Sequence changes in a minibinder against a bacterial RidA family protein

The target was a RidA family protein from Bacteria, and the binder was a minibinder of 71 residues.

Target sequence: MGRKIYTGKNVGASGPYSHVVDAGEYLFFSGQTAYNAIGYNGEKYDITTQTQKCFSHLSDVMAEANVTLDDVVKVNVYLTSMKYFDEMNAVYKELFKHPFPARTCVAVLELPLEADIEIECTVKRQA

Starting binder sequence: GKRVIVLLLVIVRKNGKRAVFMFSGDAKDNDAAIAKVVKELRERAEDAIKRYKEAKGVTDDDIKSIRLTVN

Folding the sequences together gives this model.
Amino acid sequence: MGRKIYTGKNVGASGPYSHVVDAGEYLFFSGQTAYNAIGYNGEKYDITTQTQKCFSHLSDVMAEANVTLDDVVKVNVYLTSMKYFDEMNAVYKELFKHPFPARTCVAVLELPLEADIEIECTVKRQA
Amino acid sequence: GKRVIVLLLVIVRKNGKRAVFMFSGDAKDNDAAIAKVVKELRERAEDAIKRYKEAKGVTDDDIKSIRLTVN
């Protein structure tokens, strides 16, 4: 069975990977950052803004793949410091309601594009 | 400066199923630039609604509410 590839209209392509792979029952989304996490004045966007941008990029790809955040079964959140957890979680709880997807949240040494957060989702297609 | 504008789209079906999208866009901090980005975000949301209805085989009669919140 072949795989389908989708690219969001407002999500840039920047390497040898797909934004999403549709493997039938499950769809695997590449992790998303804010892309330009550093603002005009050389300061990074705050974690709230970066988290919103991550989910915006995921939403664009999900719309192309005909799935939504309510179809998500696993979320991986990668932070450059656990001090950002509460701000990330405040945005997160606007988007997910019971029953919640599974979640992993860890701190990593660094992320691409100067980002402080990257978010990766796995979707199970609803019948 | 620049401003990040966020749109939250929530679709609730009469059967209780829900679809949620979050869209963002960058705008210069002036009224014309902000209005342009808001318009673009609303267009992305409308496209997401259309795609959702087509993908799920639902009509407006199946939908309880569609909420757009812009911050």
């Amino acid at each position: 069975m072949g795989r389908k590839i989708y690219t969001g209209k407002n999500v840039g392509a920047s390497g040898p990977y797909s934004h999403v792979v549709d493997a039938g029952e499950y769809l695997f989304f590449s992790g998303q950052t804010a892309y330009n996490a550093i603002g005009y004045n050389g300061e990074k966007y705050d974690i709230t803004t970066q988290t919103q941008k991550c989910f915006s990029h995921l939403s664009d790809v999900m719309a192309e793949a005909n799935v939504t955040l309510d179809d998500v079964v696993k979320v991986n959140v990668y932070l450059t410091s656990m001090k950002y957890f509460d701000e990330m979680n405040a945005v997160y709880k606007e988007l997910f309601k019971h029953p919640f997807p599974a979640r992993t949240c860890v701190a990593v040494l660094e992320l691409p594009l100067e980002a402080d957060i990257e978010i990766e989702c796995t979707v199970k297609r609803q019948a | 400066g620049k401003r990040v504008i966020v749109l939250l789209l929530v679709i609730v079906r009469k059967n209780g199923k829900r679809a949620v999208f979050m869209f963002s866009g960058d705008a210069k901090d002036n009224d014309a630039a902000i209005a342009k980005v808001v318009k673009e975000l609303r267009e992305r949301a409308e496209d997401a609604i259309k795609r959702y209805k087509e993908a799920k085989g639902v009509t407006d009669d199946d939908i309880k509410s569609i909420r757009l919140t812009v911050n």

Every structure and every binding outcome described here is a prediction, computed from a modelled interface and its score, and none was measured.

The first round combined p.Leu8Phe, on the binder's first strand, with p.Arg51Glu, on its first helix. Predicted binding was weaker than that of the parent, here the starting design, which was kept. Phe8 packed against the target's Leu95, which Leu8 had only grazed. Arg51 had formed a salt bridge with the target's Glu64, whereas Glu51 kept only a slight contact with the target's Lys9. The likely reason is charge, since an acid at position 51 faces another acid.

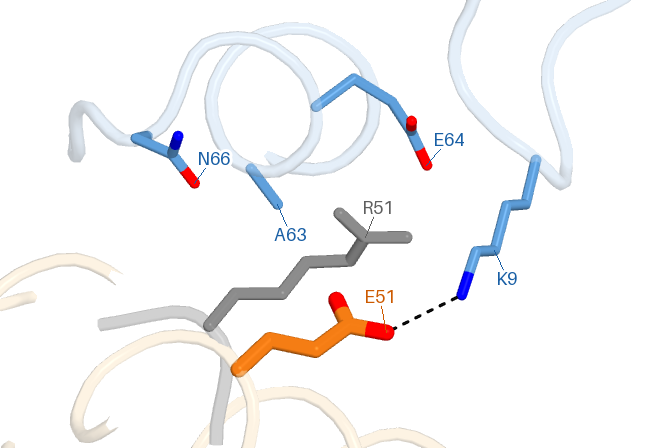
Close-up of p.Arg51Glu, with the old side chain in gray, the new one in orange and the target's Lys9, Ala63, Glu64 and Asn66 in blue. Each close-up shows one of several predicted models, with close polar atoms joined by dashes; the discussion ignores those that don't recur across predictions.

The second round paired p.Ala19Ser, on the second strand, with p.Ala55Lys, on the first helix. The two together were expected to hurt, and the parent stayed as it was. Ser19 gave up Ala19's packing on the target's Thr68 and hydrogen-bonded to the target's Asp70 instead. Lys55 still packed on the target's Asn66, as Ala55 had, but it also brought a positive charge close to the target's Arg125. That repulsion may have contributed. Neighbouring Val20 also lost its backbone pairing with the target's Leu69.

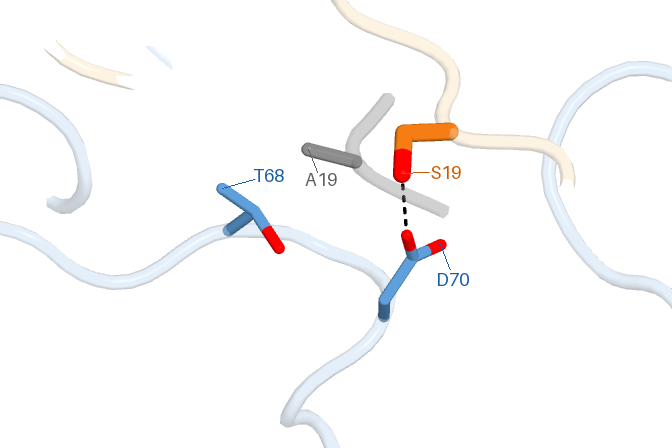
Close-up of p.Ala19Ser, with the target's Thr68 and Asp70.

In the third round, p.Val4Arg on the first strand was tried together with p.Ala19Ser. Predicted affinity fell sharply, and neither change was kept. In the parent, Val4 sat against the target's Tyr45, Thr49 and Lys53, while Ala19 packed on Thr68. The altered binder could not be placed on the target with any confidence, so its new contacts cannot be read. One plausible cause is that Arg4 set a positive charge beside the target's Lys53.

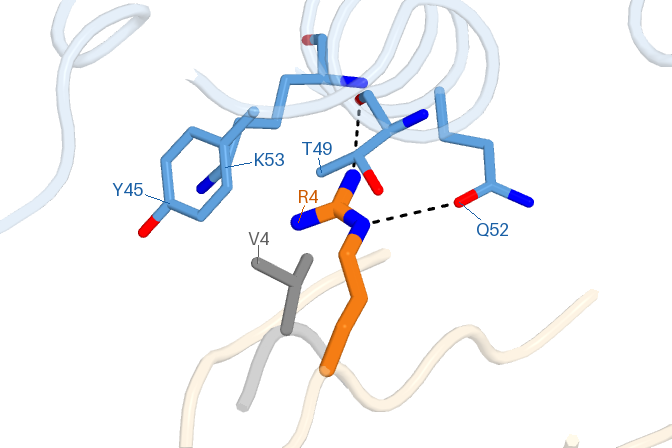
Close-up of p.Val4Arg, with the target's Tyr45, Thr49, Gln52 and Lys53.

The fourth round changed two nearby residues of the second strand, p.Ser24Gln and p.Asp26Asn. The predicted effect was strongly negative, and the parent was retained. Ser24 had hydrogen-bonded to the target's Ser56 through both its backbone and its side chain, and Asp26 had formed a salt bridge with the target's Lys53. Again the model gave no dependable placement of the binder. Asparagine resembles aspartate in size but has no charge, so losing the attraction to Lys53 probably mattered. The larger side chain at position 24 cannot be judged separately.

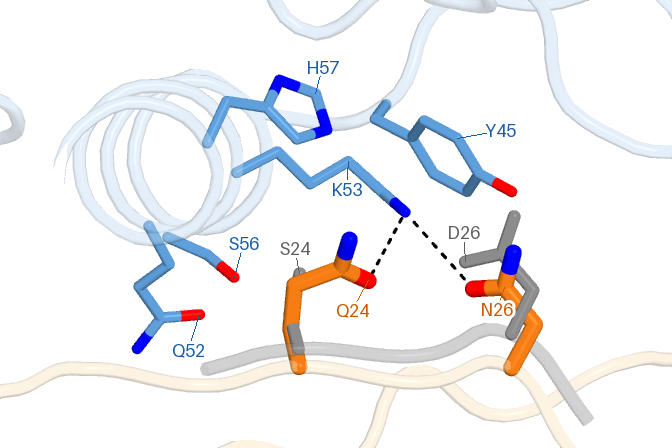
Close-up of p.Ser24Gln and p.Asp26Asn, with the target's Tyr45, Gln52, Lys53, Ser56 and His57.

Three changes came together in the fifth round: p.Lys2Phe on the first strand, p.Phe23Leu on the second and p.Asp47Glu on the first helix. Predicted binding was stronger, and all three were carried into a new parent. Lys2 had made no steady contact, whereas Phe2 packed on the target's Tyr40, an aromatic pairing that may have helped. Leu23 touched the target's Ser56 and Asp60 only lightly, where Phe23 had packed on Ser59 and Asp60. Glu47 gained no more than a faint contact with Lys9. The gain belongs to the set, because no change was tested alone.

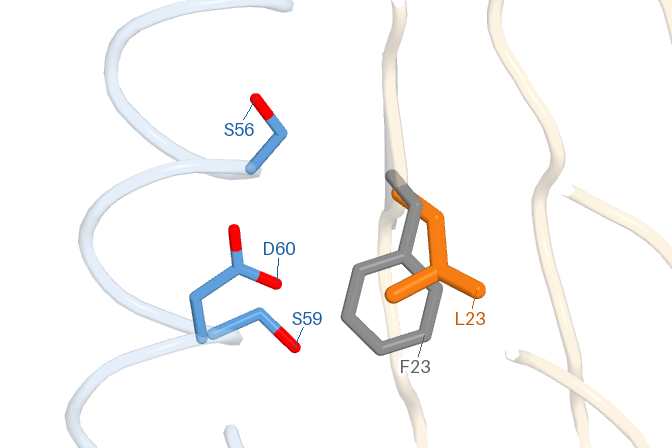
Close-up of p.Phe23Leu, with the target's Ser56, Ser59 and Asp60.

The sixth round joined p.Val4Ala, on the first strand, to p.Lys17Arg, on the second. By the score this pair was superior to the parent, and both changes were carried forward. Ala4 kept the packing on the target's Tyr45 but gave up that on Thr49 and Lys53. Arg17 preserved the positive charge of Lys17 and lightly touched the target's Gln126 as well as Ala127. Asp26 gained a hydrogen bond to Tyr45, while Arg51 lost its salt bridge with Glu64. With contacts both won and lost, the interface does not clearly explain the improvement.

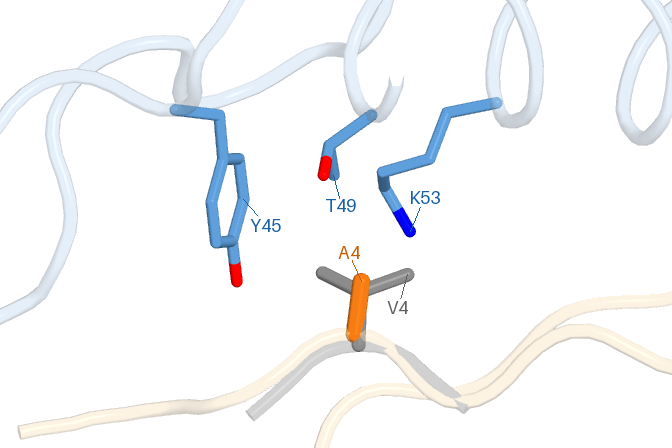
Close-up of p.Val4Ala, with the target's Tyr45, Thr49 and Lys53.

Two histidines were introduced in the seventh round, p.Phe21His on the second strand and p.Arg44His on the first helix. The pair was expected to hurt, and the parent was unchanged. His21 left the target's Thr68, packed on Ser59 and hydrogen-bonded to Asp60. Arg44 had held a salt bridge with that same Asp60, but His44 merely brushed the target's Asn10. Histidine is a much weaker base than arginine, so the lost charge pairing may account for part of the drop.

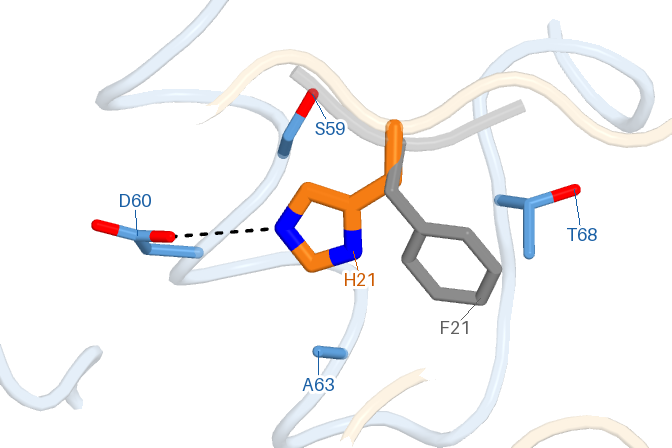
Close-up of p.Phe21His, with the target's Ser59, Asp60, Ala63 and Thr68.

Round eight tested p.Ile11Gln on the first strand with p.Ala19Thr on the second. Predicted affinity fell, and the parent remained in place. Position 11 had no steady contact with the target before or after. Thr19 touched the target's Thr68 only lightly, where Ala19 had packed on it. Val20 lost a backbone hydrogen bond to Thr68, yet Arg18, Met22 and Ser24 each gained one elsewhere on the target. This mixed picture does not explain the result.

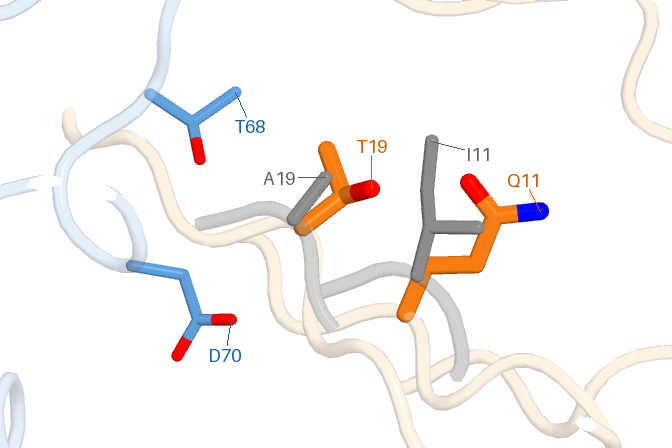
Close-up of p.Ala19Thr and p.Ile11Gln, with the target's Thr68 and Asp70.

The ninth round altered two residues of the second strand, p.Val20Tyr and p.Met22Ile. The result was far inferior by the score, and neither change was kept. Val20 had packed on the target's Leu69 and formed backbone hydrogen bonds with Leu69 and Thr68. Tyr20 lost all of these and packed on Lys97 instead. Ile22 still packed on the target's Gln52, Phe55, Ser56 and Leu95, but the backbone hydrogen bond to Ser59 was gone. Tyrosine's much greater bulk probably disturbed the strand, although the pair was not separated.

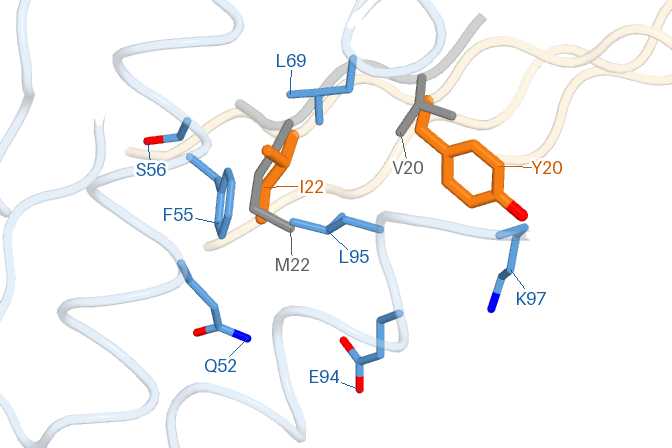
Close-up of p.Met22Ile and p.Val20Tyr, with the target's Gln52, Phe55, Ser56, Leu69, Glu94, Leu95 and Lys97.

In round ten, p.Ala4Phe, p.Arg17Phe and p.Ala19Ser were made at once, the first on strand one and the others on strand two. Predicted binding was far weaker, and the parent stood. Ala4 had packed on the target's Tyr45, Arg17 had lightly touched Gln126 and Ala127, and Ala19 had packed on Thr68. No trustworthy arrangement of the complex emerged, so none of the new contacts can be described. Phenylalanine is much larger than alanine, and crowding at position 4 is one possible cause.

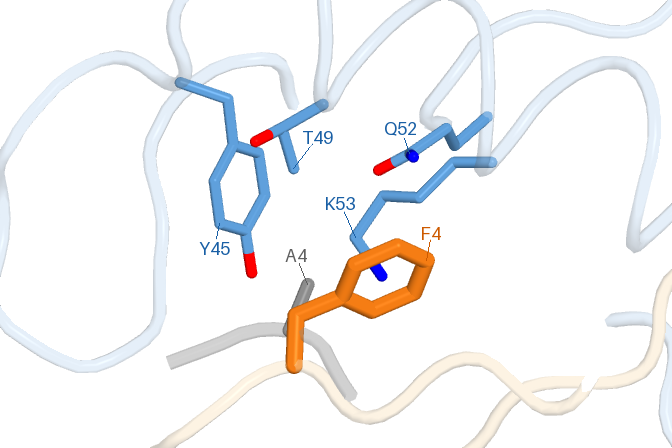
Close-up of p.Ala4Phe, with the target's Tyr45, Thr49, Gln52 and Lys53.

Round eleven removed two positive charges, through p.Arg17Glu on the second strand and p.Arg51Ala on the first helix. The predicted effect was negative, and both arginines stayed in the parent. Arg17's light contacts with the target's Gln126 and Ala127 disappeared, as did Arg51's slight contact with Glu64. Alanine has no charge to offer an acid, which may be why position 51 suffered, but the two changes cannot be told apart.

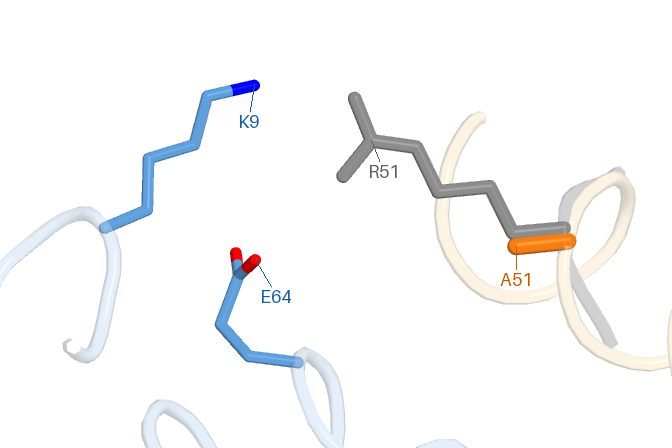
Close-up of p.Arg51Ala, with the target's Lys9 and Glu64.

The next round brought back p.Leu8Phe, this time with p.Arg18Leu on the second strand. Predicted affinity dropped by a large margin, and the parent was kept. Phe8 packed on the target's Glu94 and Leu95, which Leu8 had scarcely reached. Arg18 had packed on the target's Asp70 and Lys97 and formed a salt bridge with Asp70, whereas Leu18 kept only the packing on Lys97. An uncharged side chain cannot replace that salt bridge, a likely part of the loss.

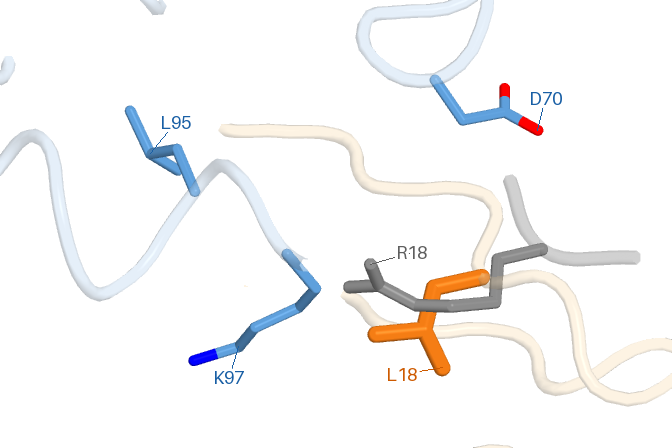
Close-up of p.Arg18Leu, with the target's Asp70, Leu95 and Lys97.

Round thirteen combined p.Arg3Met on the first strand with p.Asp26Leu on the second. The pair was expected to hurt badly, and the parent did not change. Arg3 had only skimmed the target's Tyr45, and Met3 made no steady contact. Asp26 had hydrogen-bonded to Tyr45 and formed a salt bridge with Lys53; Leu26 packed on Tyr45 but could not pair with the lysine's charge. That missing attraction is a reasonable explanation, though Ala4 also lost its packing on Tyr45.

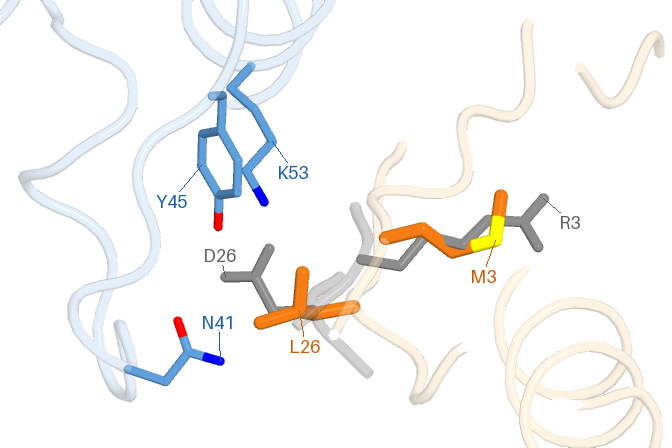
Close-up of p.Asp26Leu and p.Arg3Met, with the target's Asn41, Tyr45 and Lys53.

Two leucines entered the first strand in round fourteen, p.Phe2Leu and p.Val6Leu. By the score the result was inferior to the parent, which kept Phe2 and Val6. Leu2 had only light contact with the target's Tyr40 and Tyr45, where Phe2 had packed on Tyr40. Leu6 packed on the target's Gln52, just as Val6 had. The lost aromatic contact at position 2 is therefore the more visible difference, though not an isolated cause.

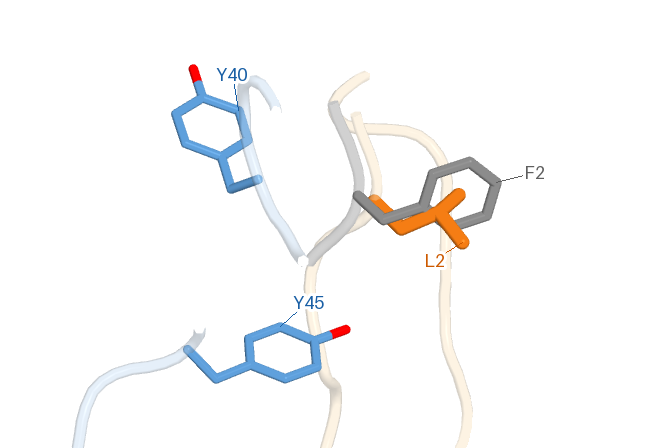
Close-up of p.Phe2Leu, with the target's Tyr40 and Tyr45.

Round fifteen tried p.Val6Ala on the first strand with p.Phe21Tyr on the second. Predicted binding was essentially unchanged, and the parent was retained. Ala6 still packed on the target's Gln52, and Tyr21 still packed on Thr68. Ser24 lost its side-chain hydrogen bond to the target's Ser56. Tyrosine keeps the aromatic ring of phenylalanine, which may be why position 21 tolerated it.

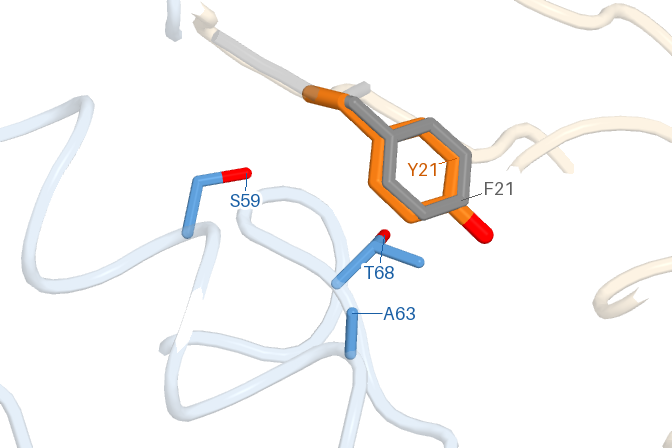
Close-up of p.Phe21Tyr, with the target's Ser59, Ala63 and Thr68.

Round sixteen set p.Arg18Tyr, on the second strand, beside p.Lys56Arg, on the first helix. Predicted affinity fell, and neither change was adopted. Tyr18 still packed on the target's Asp70 and Lys97 but lost the salt bridge with Asp70. Arg56 gained a salt bridge with the target's Asp71, where Lys56 had only brushed Asn66. Val20's backbone hydrogen bonds to Thr68 and Leu69 were lost as well. Tyrosine's lack of positive charge probably counted against it.

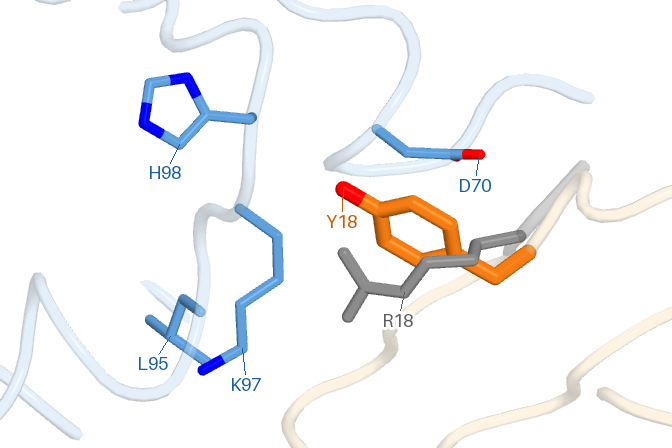
Close-up of p.Arg18Tyr, with the target's Asp70, Leu95, Lys97 and His98.

Round seventeen placed p.Arg17Gln and p.Asp26Ser together on the second strand. The predicted effect was strongly negative, and the parent was left alone. Gln17 retained a faint contact with the target's Gln126 but none with Ala127. Ser26 only touched Tyr45 and Lys53, having replaced Asp26's hydrogen bond to the first and salt bridge with the second. Serine is neutral, so the lost attraction to Lys53 again seems a probable contributor.

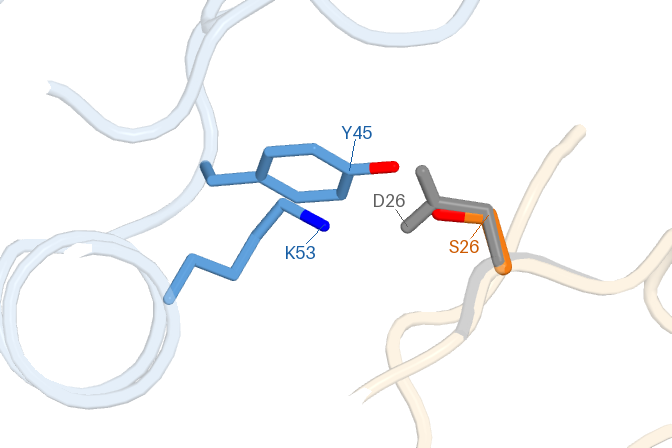
Close-up of p.Asp26Ser, with the target's Tyr45 and Lys53.

Round eighteen joined p.Ala19Gly on the second strand to p.Lys56Gln on the first helix. Predicted binding was stronger, and both changes were carried forward. Gly19 made less contact with the target's Thr68 than Ala19 had, and Gln56 touched Asn66 as lightly as Lys56 did. The gains lay nearby, where Val20 packed on Asp70 and Tyr52 packed on Thr68. Glycine's small size may have eased the fit, but the share of each change is unknown.

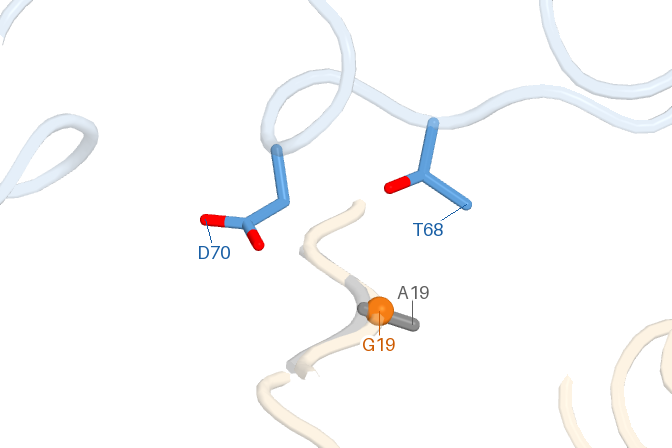
Close-up of p.Ala19Gly, with the target's Thr68 and Asp70.

This last parent was the best design overall, with predicted binding far stronger than that of the start. It carried Phe2, Ala4, Arg17, Gly19, Leu23, Glu47 and Gln56.

Final binder sequence: GFRAIVLLLVIVRKNGRRGVFMLSGDAKDNDAAIAKVVKELRERAEEAIKRYKEAQGVTDDDIKSIRLTVN

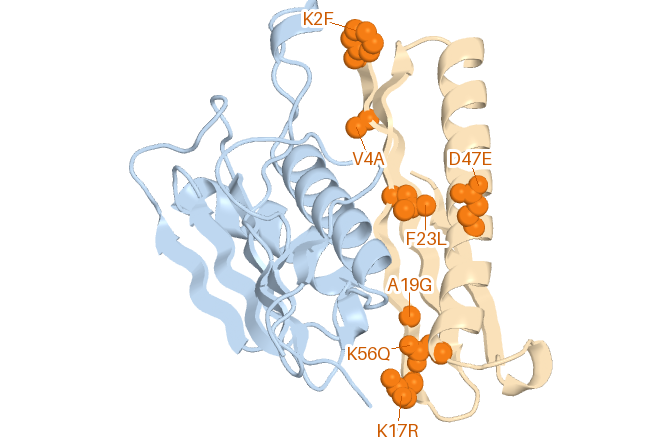
The whole final complex, with the target in pale blue, the binder in pale orange and the side chains that differ from the start as orange spheres.

Taken together, the predictions favored a binder that matched the target's charges along its second strand and first helix. Asp26 faced the target's Lys53, and asparagine, leucine and serine there all came with large losses, though each had a partner change. Arg18 suited Asp70 better than leucine or tyrosine did, and Arg51 suited Glu64 better than glutamate or alanine. Arg44, opposite Asp60, was tested only as histidine, alongside another change. At position 17, near Gln126, a basic residue was favored over glutamate, glutamine or phenylalanine, again never in isolation.

Between these charges, the target wanted modest, well-fitted side chains. Position 4, beside Tyr45, accepted alanine, while arginine and phenylalanine appeared only in designs that fared far worse. Position 19, near Thr68, was best small and nonpolar: glycine was in an improved design, and no design with serine or threonine gained. Val20 and Met22 carried backbone hydrogen bonds and packing that were best left intact. An aromatic residue was favored at position 2, against Tyr40, and position 21 tolerated either phenylalanine or tyrosine against Thr68. Position 6, on Gln52, seemed tolerant of alanine.

The predictions advised against neutralizing or reversing the paired charges, adding positive charge near Lys53 or Arg125, and putting bulk at positions 4 or 20. They also showed that an added contact is not enough: Phe8 packed on Leu95 in two designs, and both were predicted to bind less well. As most changes were tested in company, these lessons are best treated as leads for single-change tests.